The starting design is an 82-residue minibinder against a TIGR04076 family protein from Candidatus Thorarchaeota.

Target sequence: MKGRVKITVIKTFSPEEVFGHEILRDGKPIQACSYEVGEEFIMDHHLNRPKEFCGQAWHDLYNTLMIYYYGGDYDYPEPGVTYQPCSDGIRPVIFKIEKMRE

Starting binder: PPEPINAEDYRELLRLRAALEEILRDPGISPRLRYRARQYLLNVRAMIRAYDEDPDSVPREHFLFARRKSNEAIRYYREYFQ

Predicted starting complex, target first:
Amino acid sequence: MKGRVKITVIKTFSPEEVFGHEILRDGKPIQACSYEVGEEFIMDHHLNRPKEFCGQAWHDLYNTLMIYYYGGDYDYPEPGVTYQPCSDGIRPVIFKIEKMRE
Amino acid sequence: PPEPINAEDYRELLRLRAALEEILRDPGISPRLRYRARQYLLNVRAMIRAYDEDPDSVPREHFLFARRKSNEAIRYYREYFQ
Repeated sequence: MKGRVKITVIKTFSPEEVFGHEILRDGKPIQACSYEVGEEFIMDHHLNRPKEFCGQAWHDLYNTLMIYYYGGDYDYPEPGVTYQPCSDGIRPVIFKIEKMRE
Repeated sequence: PPEPINAEDYRELLRLRAALEEILRDPGISPRLRYRARQYLLNVRAMIRAYDEDPDSVPREHFLFARRKSNEAIRYYREYFQ
């Protein structure tokens, strides 16, 4: 019933892409999150966050990761696959979450 | 190894499942509550199935998370829709 779950970075957005202008912090423009598009993370069997994975994004995805890990499925948009953003409204990242086969 | 859930925790999952199913049968709830209740029900159902297959397979910390989220939805439903 339990199985491995893969997270894939689908897209990152800079603040300029989101708002049409820069957002400054301490006088410097905030940059998009440093994920590489297509970067993959495999969730371990204890549901521990991978070291390189953002803590906030992990919190945002955790319920979905748990559902998939225990063999559950949203069946939306398709069986074994769903998509969720992180909750960062300034530099969001879109993730694909999928149950690994076999 | 993480402490697994016990029979009392399992009975709580059954109660949470029933409560979330009740919410989802109510046609008057908001789309936001319907979406949240469905997500939490999927999680609770998955844990019940895992426990039924192997009672030692569900770490208590996973249960505590599921209970917390389910109770948030149930309390919200009772306050605003019952």

Nothing here is measured in a lab: the structures are predicted, and each outcome is called from the prediction model's interface score.

The binder's second and third helices lie against a helical stretch of the target. Binder Gln39 and Leu42 sit on target Tyr74, while Asn43 hydrogen-bonds to target Asn63 and touches Met66 and Ile67. Binder Ala46, Met47, Ala50, Val58 and His62 gather around target Tyr70, and Phe65 covers target Tyr62, Asn63 and Met66.

Each variant is compared with the parent sequence, the best design so far. All substitutions are in the binder, and target residues are marked as such.

## Variant 1

p.Glu61Met comes out behind in the prediction. Glu61, on helix 3, only grazes target His46, yet with methionine the binder cannot be placed reliably. A polar side chain may suit this edge, though so faint a contact explains little.

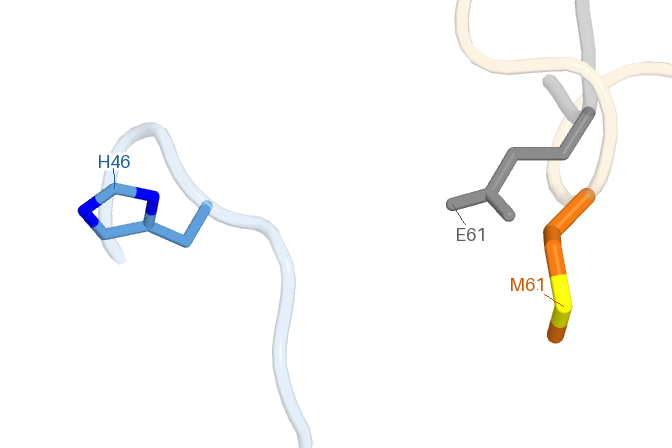
p.Glu61Met beside target His46, with the old side chain gray, the new one orange and target residues blue. In every panel, a dashed line is a polar contact in that particular model; the text follows the consensus of the predictions, so the two can differ.

## Variant 2

p.Pro59Arg is far superior by the score. In the loop before helix 3, proline hardly reaches target Tyr70. Arginine lies against target His46 and hydrogen-bonds to its backbone, while its own backbone bonds to target Tyr70. Arginine's reach probably helps, as does the backbone NH that proline lacks. This becomes the parent sequence.

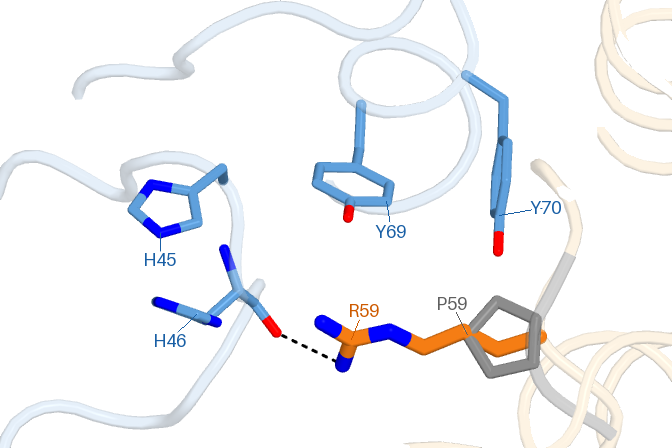
p.Pro59Arg with target His45, His46, Tyr69 and Tyr70.

## Variant 3

Together, p.Gln39Asn, p.Asp56Gly and p.Phe65Val come out behind. Asn39 keeps glutamine's contacts, and loop position 56 has no lasting contact either way. On helix 3, valine no longer reaches target Asn63 as phenylalanine does, making reduced coverage a plausible cause.

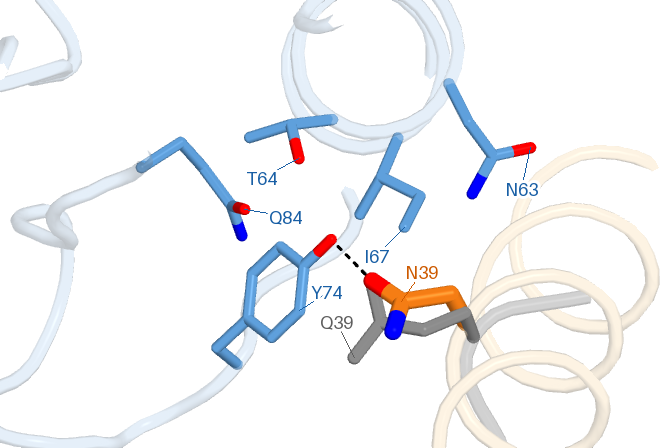
p.Gln39Asn with target Asn63, Ile67 and Tyr74.

## Variant 4

Alone, p.Gln39Asn is about level by the score and is not kept. The shorter amide on helix 2 still bonds to and rests on target Tyr74. Binder Arg38 loses its bond to that residue's backbone at no evident cost. Variant 3's deficit therefore probably involves its other substitutions.

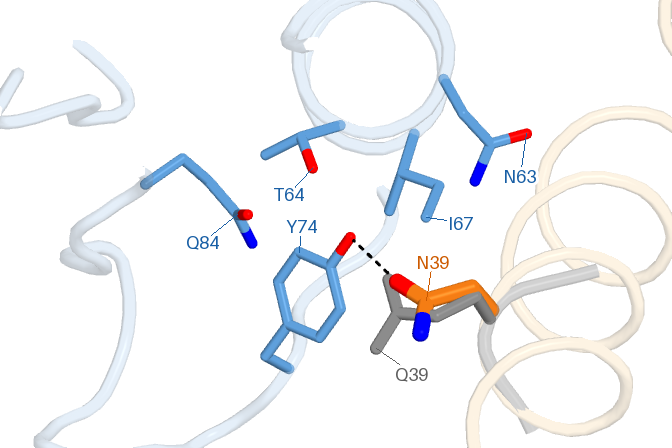
p.Gln39Asn near target Asn63 and Tyr74.

## Variant 5

The combination of p.Gln39Asn, p.Arg45Lys and p.Phe65Val is far inferior by the score. Position 45, on helix 2, stays clear of the target, but Val65 now touches only target Met66, and bonds to target Met1 and Lys2 disappear. Valine again looks too small for this patch, although it is never tested alone.

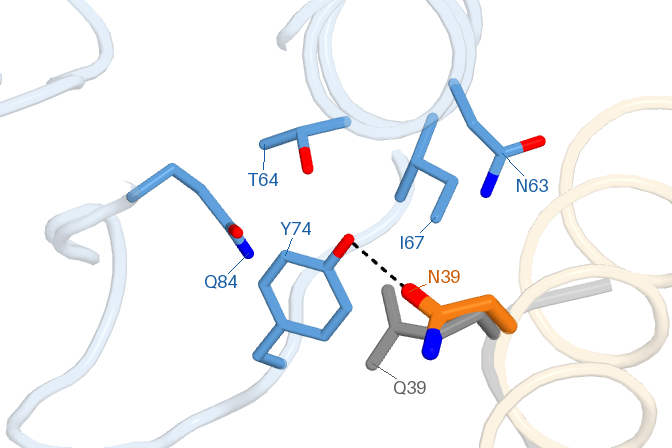
p.Gln39Asn with target Asn63, Thr64 and Tyr74.

## Variant 6

With p.Pro4Phe, p.Gln39Asn and p.Lys69Arg, the design comes out far ahead. Position 4 stays off the interface and Asn39 preserves the old contacts. On helix 3, Arg69 hydrogen-bonds to target His59, where lysine has no steady partner. Binder Glu61 also gains a bond to target His46, and Arg59 switches its bond to the backbone of target His45.

The broad, hydrogen-donating tip of Arg69 is an attractive explanation, but it is not isolated. All three substitutions enter the parent sequence.

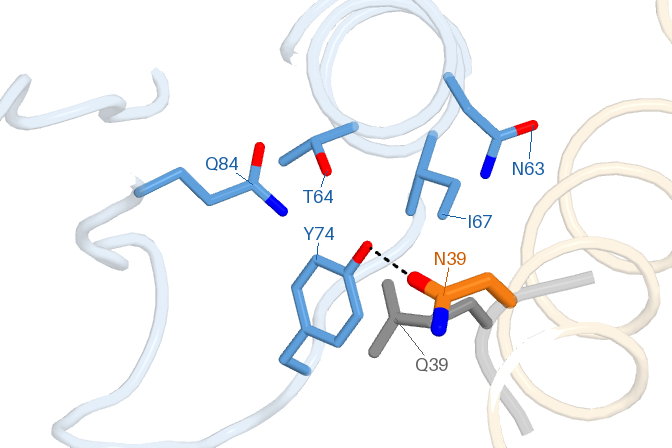
p.Gln39Asn with target Asn63, Ile67 and Tyr74.

## Variant 7

p.Tyr40Gln, p.Leu42Tyr and p.Met47Leu, all on helix 2, are jointly inferior by the score. Position 40 remains marginal, and Tyr42 keeps leucine's partners, target Ile67 and Tyr74. Leu47 holds target Tyr70 but loses Met66, suggesting that unbranched methionine spans the pair better. Binder Ala46 also leaves target Tyr70.

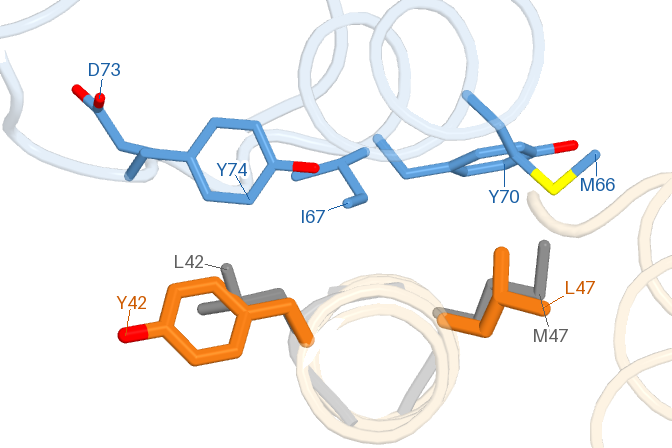
p.Leu42Tyr and p.Met47Leu with target Met66, Ile67, Tyr70 and Tyr74.

## Variant 8

The prediction puts p.Leu42Arg with p.Ala46Met and p.Arg59Met far behind, and no dependable complex emerges. The changes put charge at a hydrophobic contact with target Ile67, add bulk beside target Tyr70 and remove the side-chain bond to target His45. Any could be responsible.

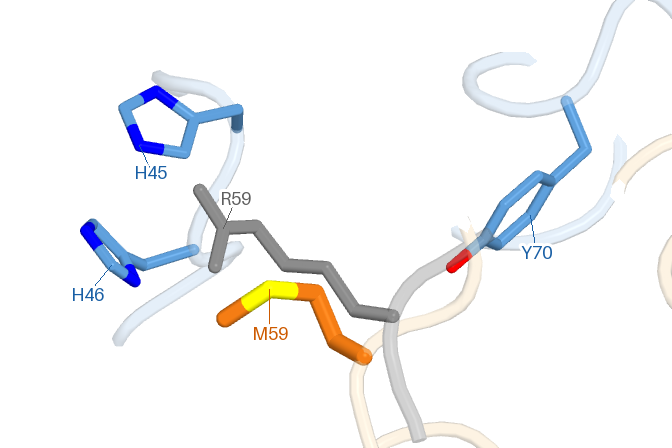
p.Arg59Met with target His45, His46 and Tyr70.

## Variant 9

A variant carrying p.Glu3Leu, p.Ala46Val and p.Val58Thr is far inferior by the score. Its placement is too uncertain to read contacts from. In the parent sequence, Glu3 merely brushes target His46, whereas Ala46 and Val58 both meet target Tyr70. Branching at 46 or a hydroxyl at 58 may disturb that nonpolar fit.

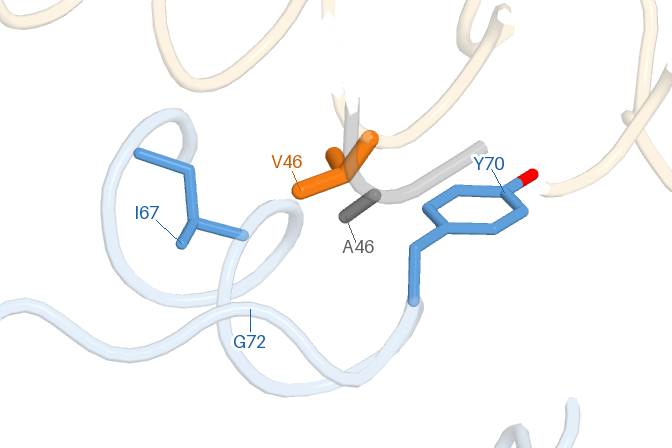
p.Ala46Val with target Ile67, Tyr70 and Gly72.

## Variant 10

p.Arg38Tyr, p.Arg59Tyr and p.Glu61Gln come out far behind. The binder shifts, with Tyr38 on helix 2 finding target Asp73 and Tyr74, and Tyr59 leaving the target's His45–His46 loop for its Leu47 and Tyr62. Gln61 loses target His46, and binder Asn39 and Asn43 lose their hydrogen bonds. The new aromatic contacts apparently cannot replace this polar network.

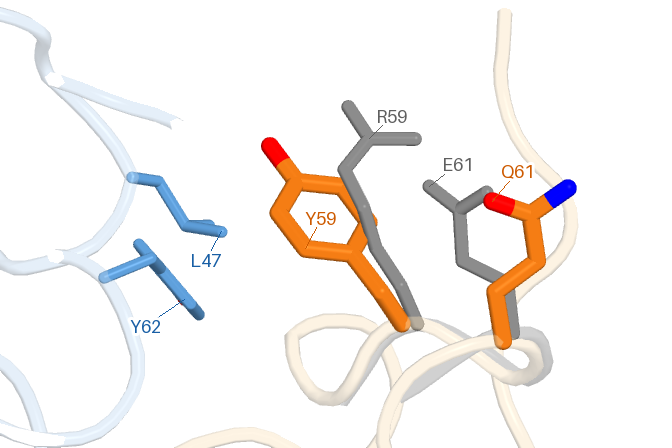
p.Arg59Tyr and p.Glu61Gln with target Leu47 and Tyr62, the old binder overlaid on the new pose.

## Variant 11

Reverting with p.Asn39Gln, p.Arg59Pro and p.Arg69Lys is far inferior by the score. No trustworthy binding mode remains. The amide swap was neutral earlier, so suspicion falls on losing the arginines that bond to target His45 and His59. Phe4, the only remaining change from the start, does not sustain the gain alone.

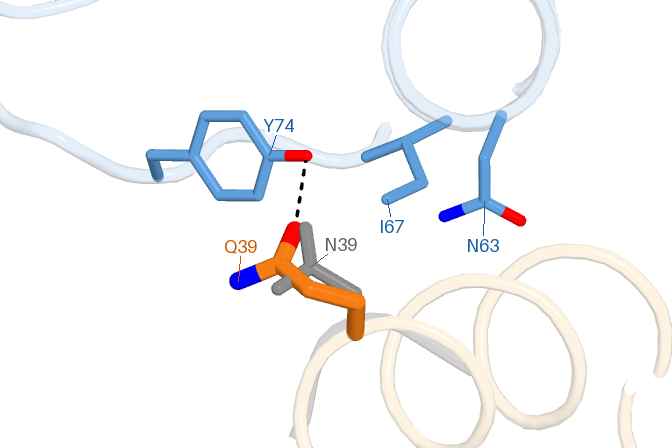
p.Asn39Gln with target Asn63, Ile67 and Tyr74.

## Variant 12

With p.Asn39Leu, p.Ser57Val and p.His62Tyr, the binder comes out far behind. It settles in a different position. Leu39 touches target Tyr74 without bonding to it, and loop residue Val57 abandons target Lys2. Binder His62, which bonds to target His46 and Tyr70 and touches Leu47 and Met66, gives way to a tyrosine lying on target His59 and Tyr62. The larger ring may not fit histidine's niche.

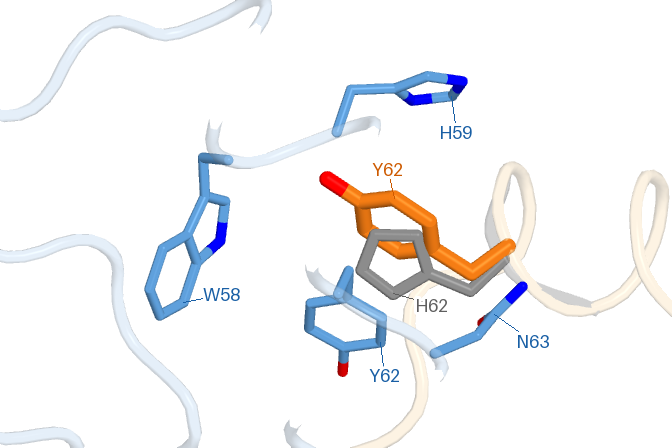
p.His62Tyr with target His59 and Tyr62, the old binder overlaid on the new pose.

## Variant 13

The score rates p.Arg38Glu with p.Met47Trp and p.Arg59Phe far inferior. Position 38 has no stable contact before or after. In a displaced binder, Trp47 exchanges target Tyr70 for Tyr62, and Phe59 only skims that same Tyr62. Bulk at 47 and the lost hydrogen bonds at 59 could both contribute.

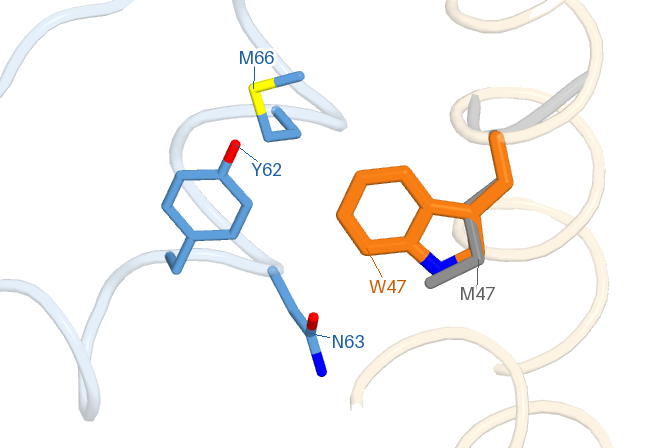
p.Met47Trp with target Tyr62, Asn63 and Met66, the old binder overlaid on the new pose.

## Variant 14

By itself, p.Arg59Pro comes out far behind. The model finds no convincing placement, even with Arg69 present. Proline can supply neither arginine's side-chain bond to target His45 nor a backbone NH for target Tyr70. This single change confirms, within the prediction, how much position 59 matters.

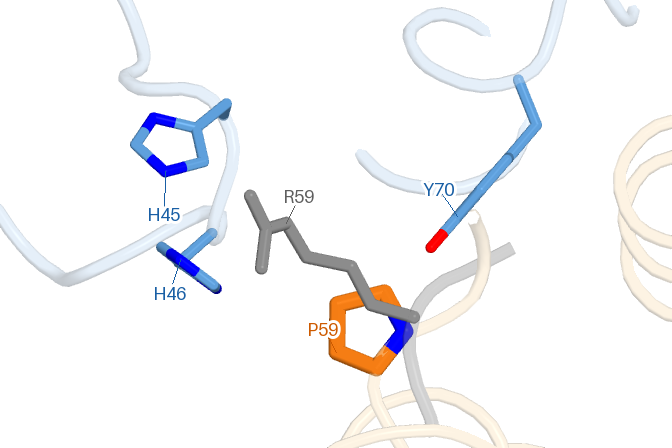
p.Arg59Pro with target His45, His46 and Tyr70.

## Variant 15

p.Ala46Leu, p.Glu53Val and p.Phe65Met are together far inferior by the score. Leu46 meets target Ile67 and Gly72 instead of Tyr70, Val53 loses a faint contact with target Met1, and Met65 retains only target Tyr62. Binder Asn43's bond to target Asn63 also breaks. Crowding at 46 and thinner coverage at 65 are both plausible.

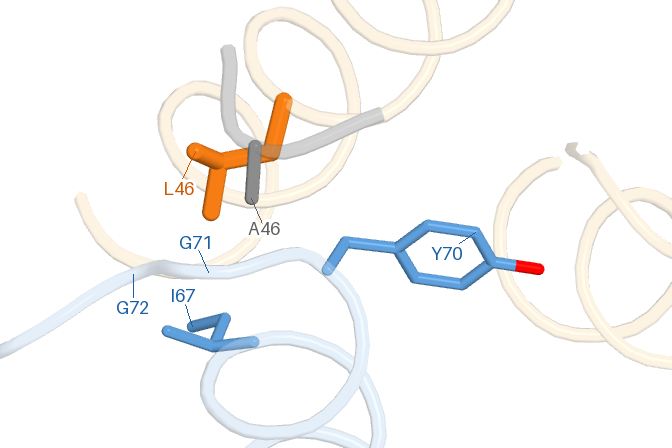
p.Ala46Leu with target Ile67, Tyr70 and Gly72.

## Variant 16

In the prediction, p.Asn43Glu with p.Glu53Asp and p.Arg59Gln comes out far behind. Glu43 still bonds to target Asn63 but loses Ile67, and Asp53 falls short of target Met1. Gln59 keeps both hydrogen bonds yet no longer lies against target His46. Those bonds alone seem insufficient, and a charge beside target Met66 may also be costly.

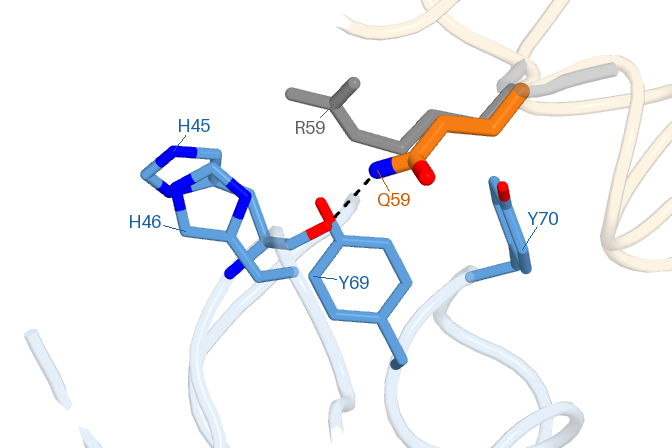
p.Arg59Gln with target His45, His46 and Tyr70.

## Variant 17

Combining p.Asn39Gln, p.Asn43Leu and p.Arg59Ile is inferior by the score. Gln39 keeps its contacts. Leu43 and Ile59 preserve the packing but cannot make side-chain bonds to target Asn63 and His45, and binder Glu61 loses its bond to target His46. Retained packing may explain why the drop is smaller than in variant 16.

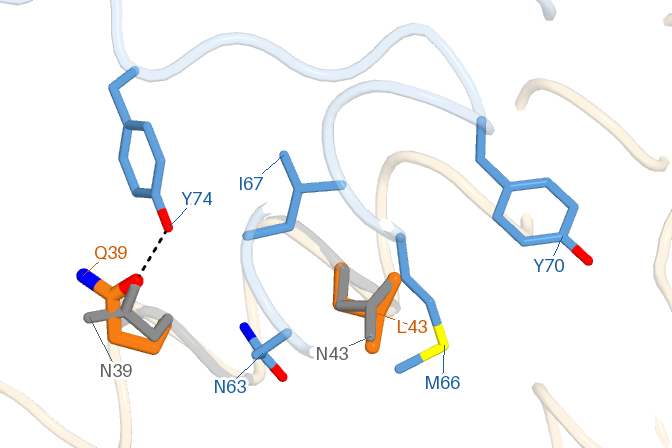
p.Asn39Gln and p.Asn43Leu with target Asn63, Met66, Ile67 and Tyr74.

## Variant 18

p.Ala50Gly, p.Glu53Met and p.Arg59Lys come out far behind. On helix 2, Gly50 and Met53 lose touch with target Lys2 and Met1. Lys59 keeps only its backbone bond to target Tyr70, and binder Glu61 and His62 both release target His46. Positive charge alone seems not to replace arginine, though glycine may also loosen the helix.

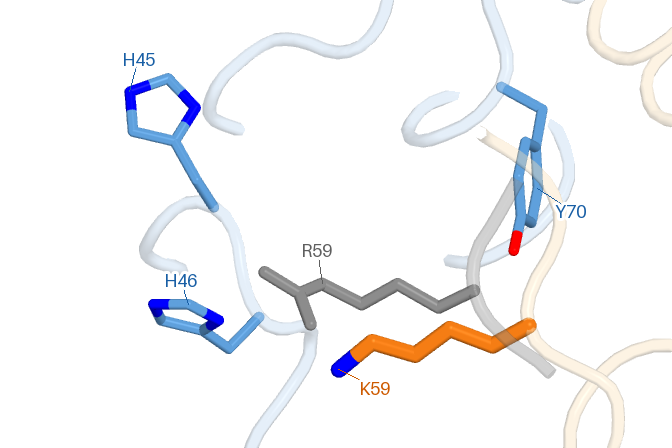
p.Arg59Lys with target His45, His46 and Tyr70.

## What the target wants

The best design is variant 6, carrying p.Pro4Phe, p.Gln39Asn, p.Pro59Arg and p.Lys69Arg. It is far superior to the start by the score, with a confidently predicted interface.

Final binder: PPEFINAEDYRELLRLRAALEEILRDPGISPRLRYRARNYLLNVRAMIRAYDEDPDSVRREHFLFARRRSNEAIRYYREYFQ

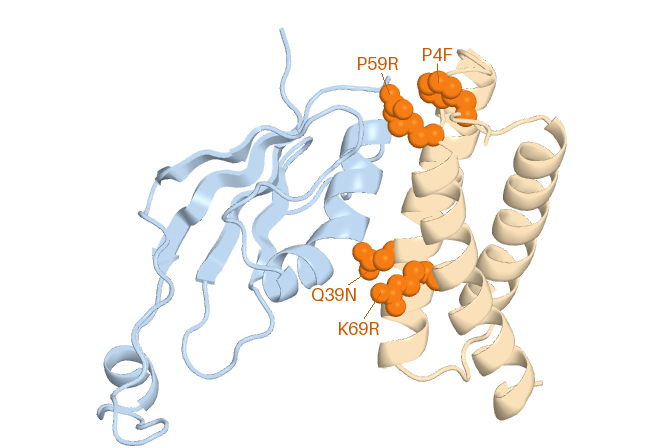
The final complex, with the target pale blue, the binder pale orange and side chains that differ from the start as orange spheres.

The predictions most clearly favor arginine at binder position 59, where it both packs and hydrogen-bonds along the target's His45–His46 loop. They also favor Glu61 near target His46 and, without an isolated test, Arg69 reaching target His59. Either asparagine or glutamine serves at 39, against target Tyr74.

Evidence for the core comes from combined substitutions. It favors small Ala46, flexible Met47, nonpolar Val58 and hydrogen-bonding His62 around target Tyr70. It also points to hydrophobic Leu42 on target Ile67, a neutral amide at 43 for target Asn63, and aromatic Phe65 across target Tyr62, Asn63 and Met66.

The predictions argue against proline at 59 and methionine at 61. More tentatively, they discourage other replacements for Arg59, added bulk at 46, 47 or 62, a smaller side chain at 65, and charge at 42 or 43.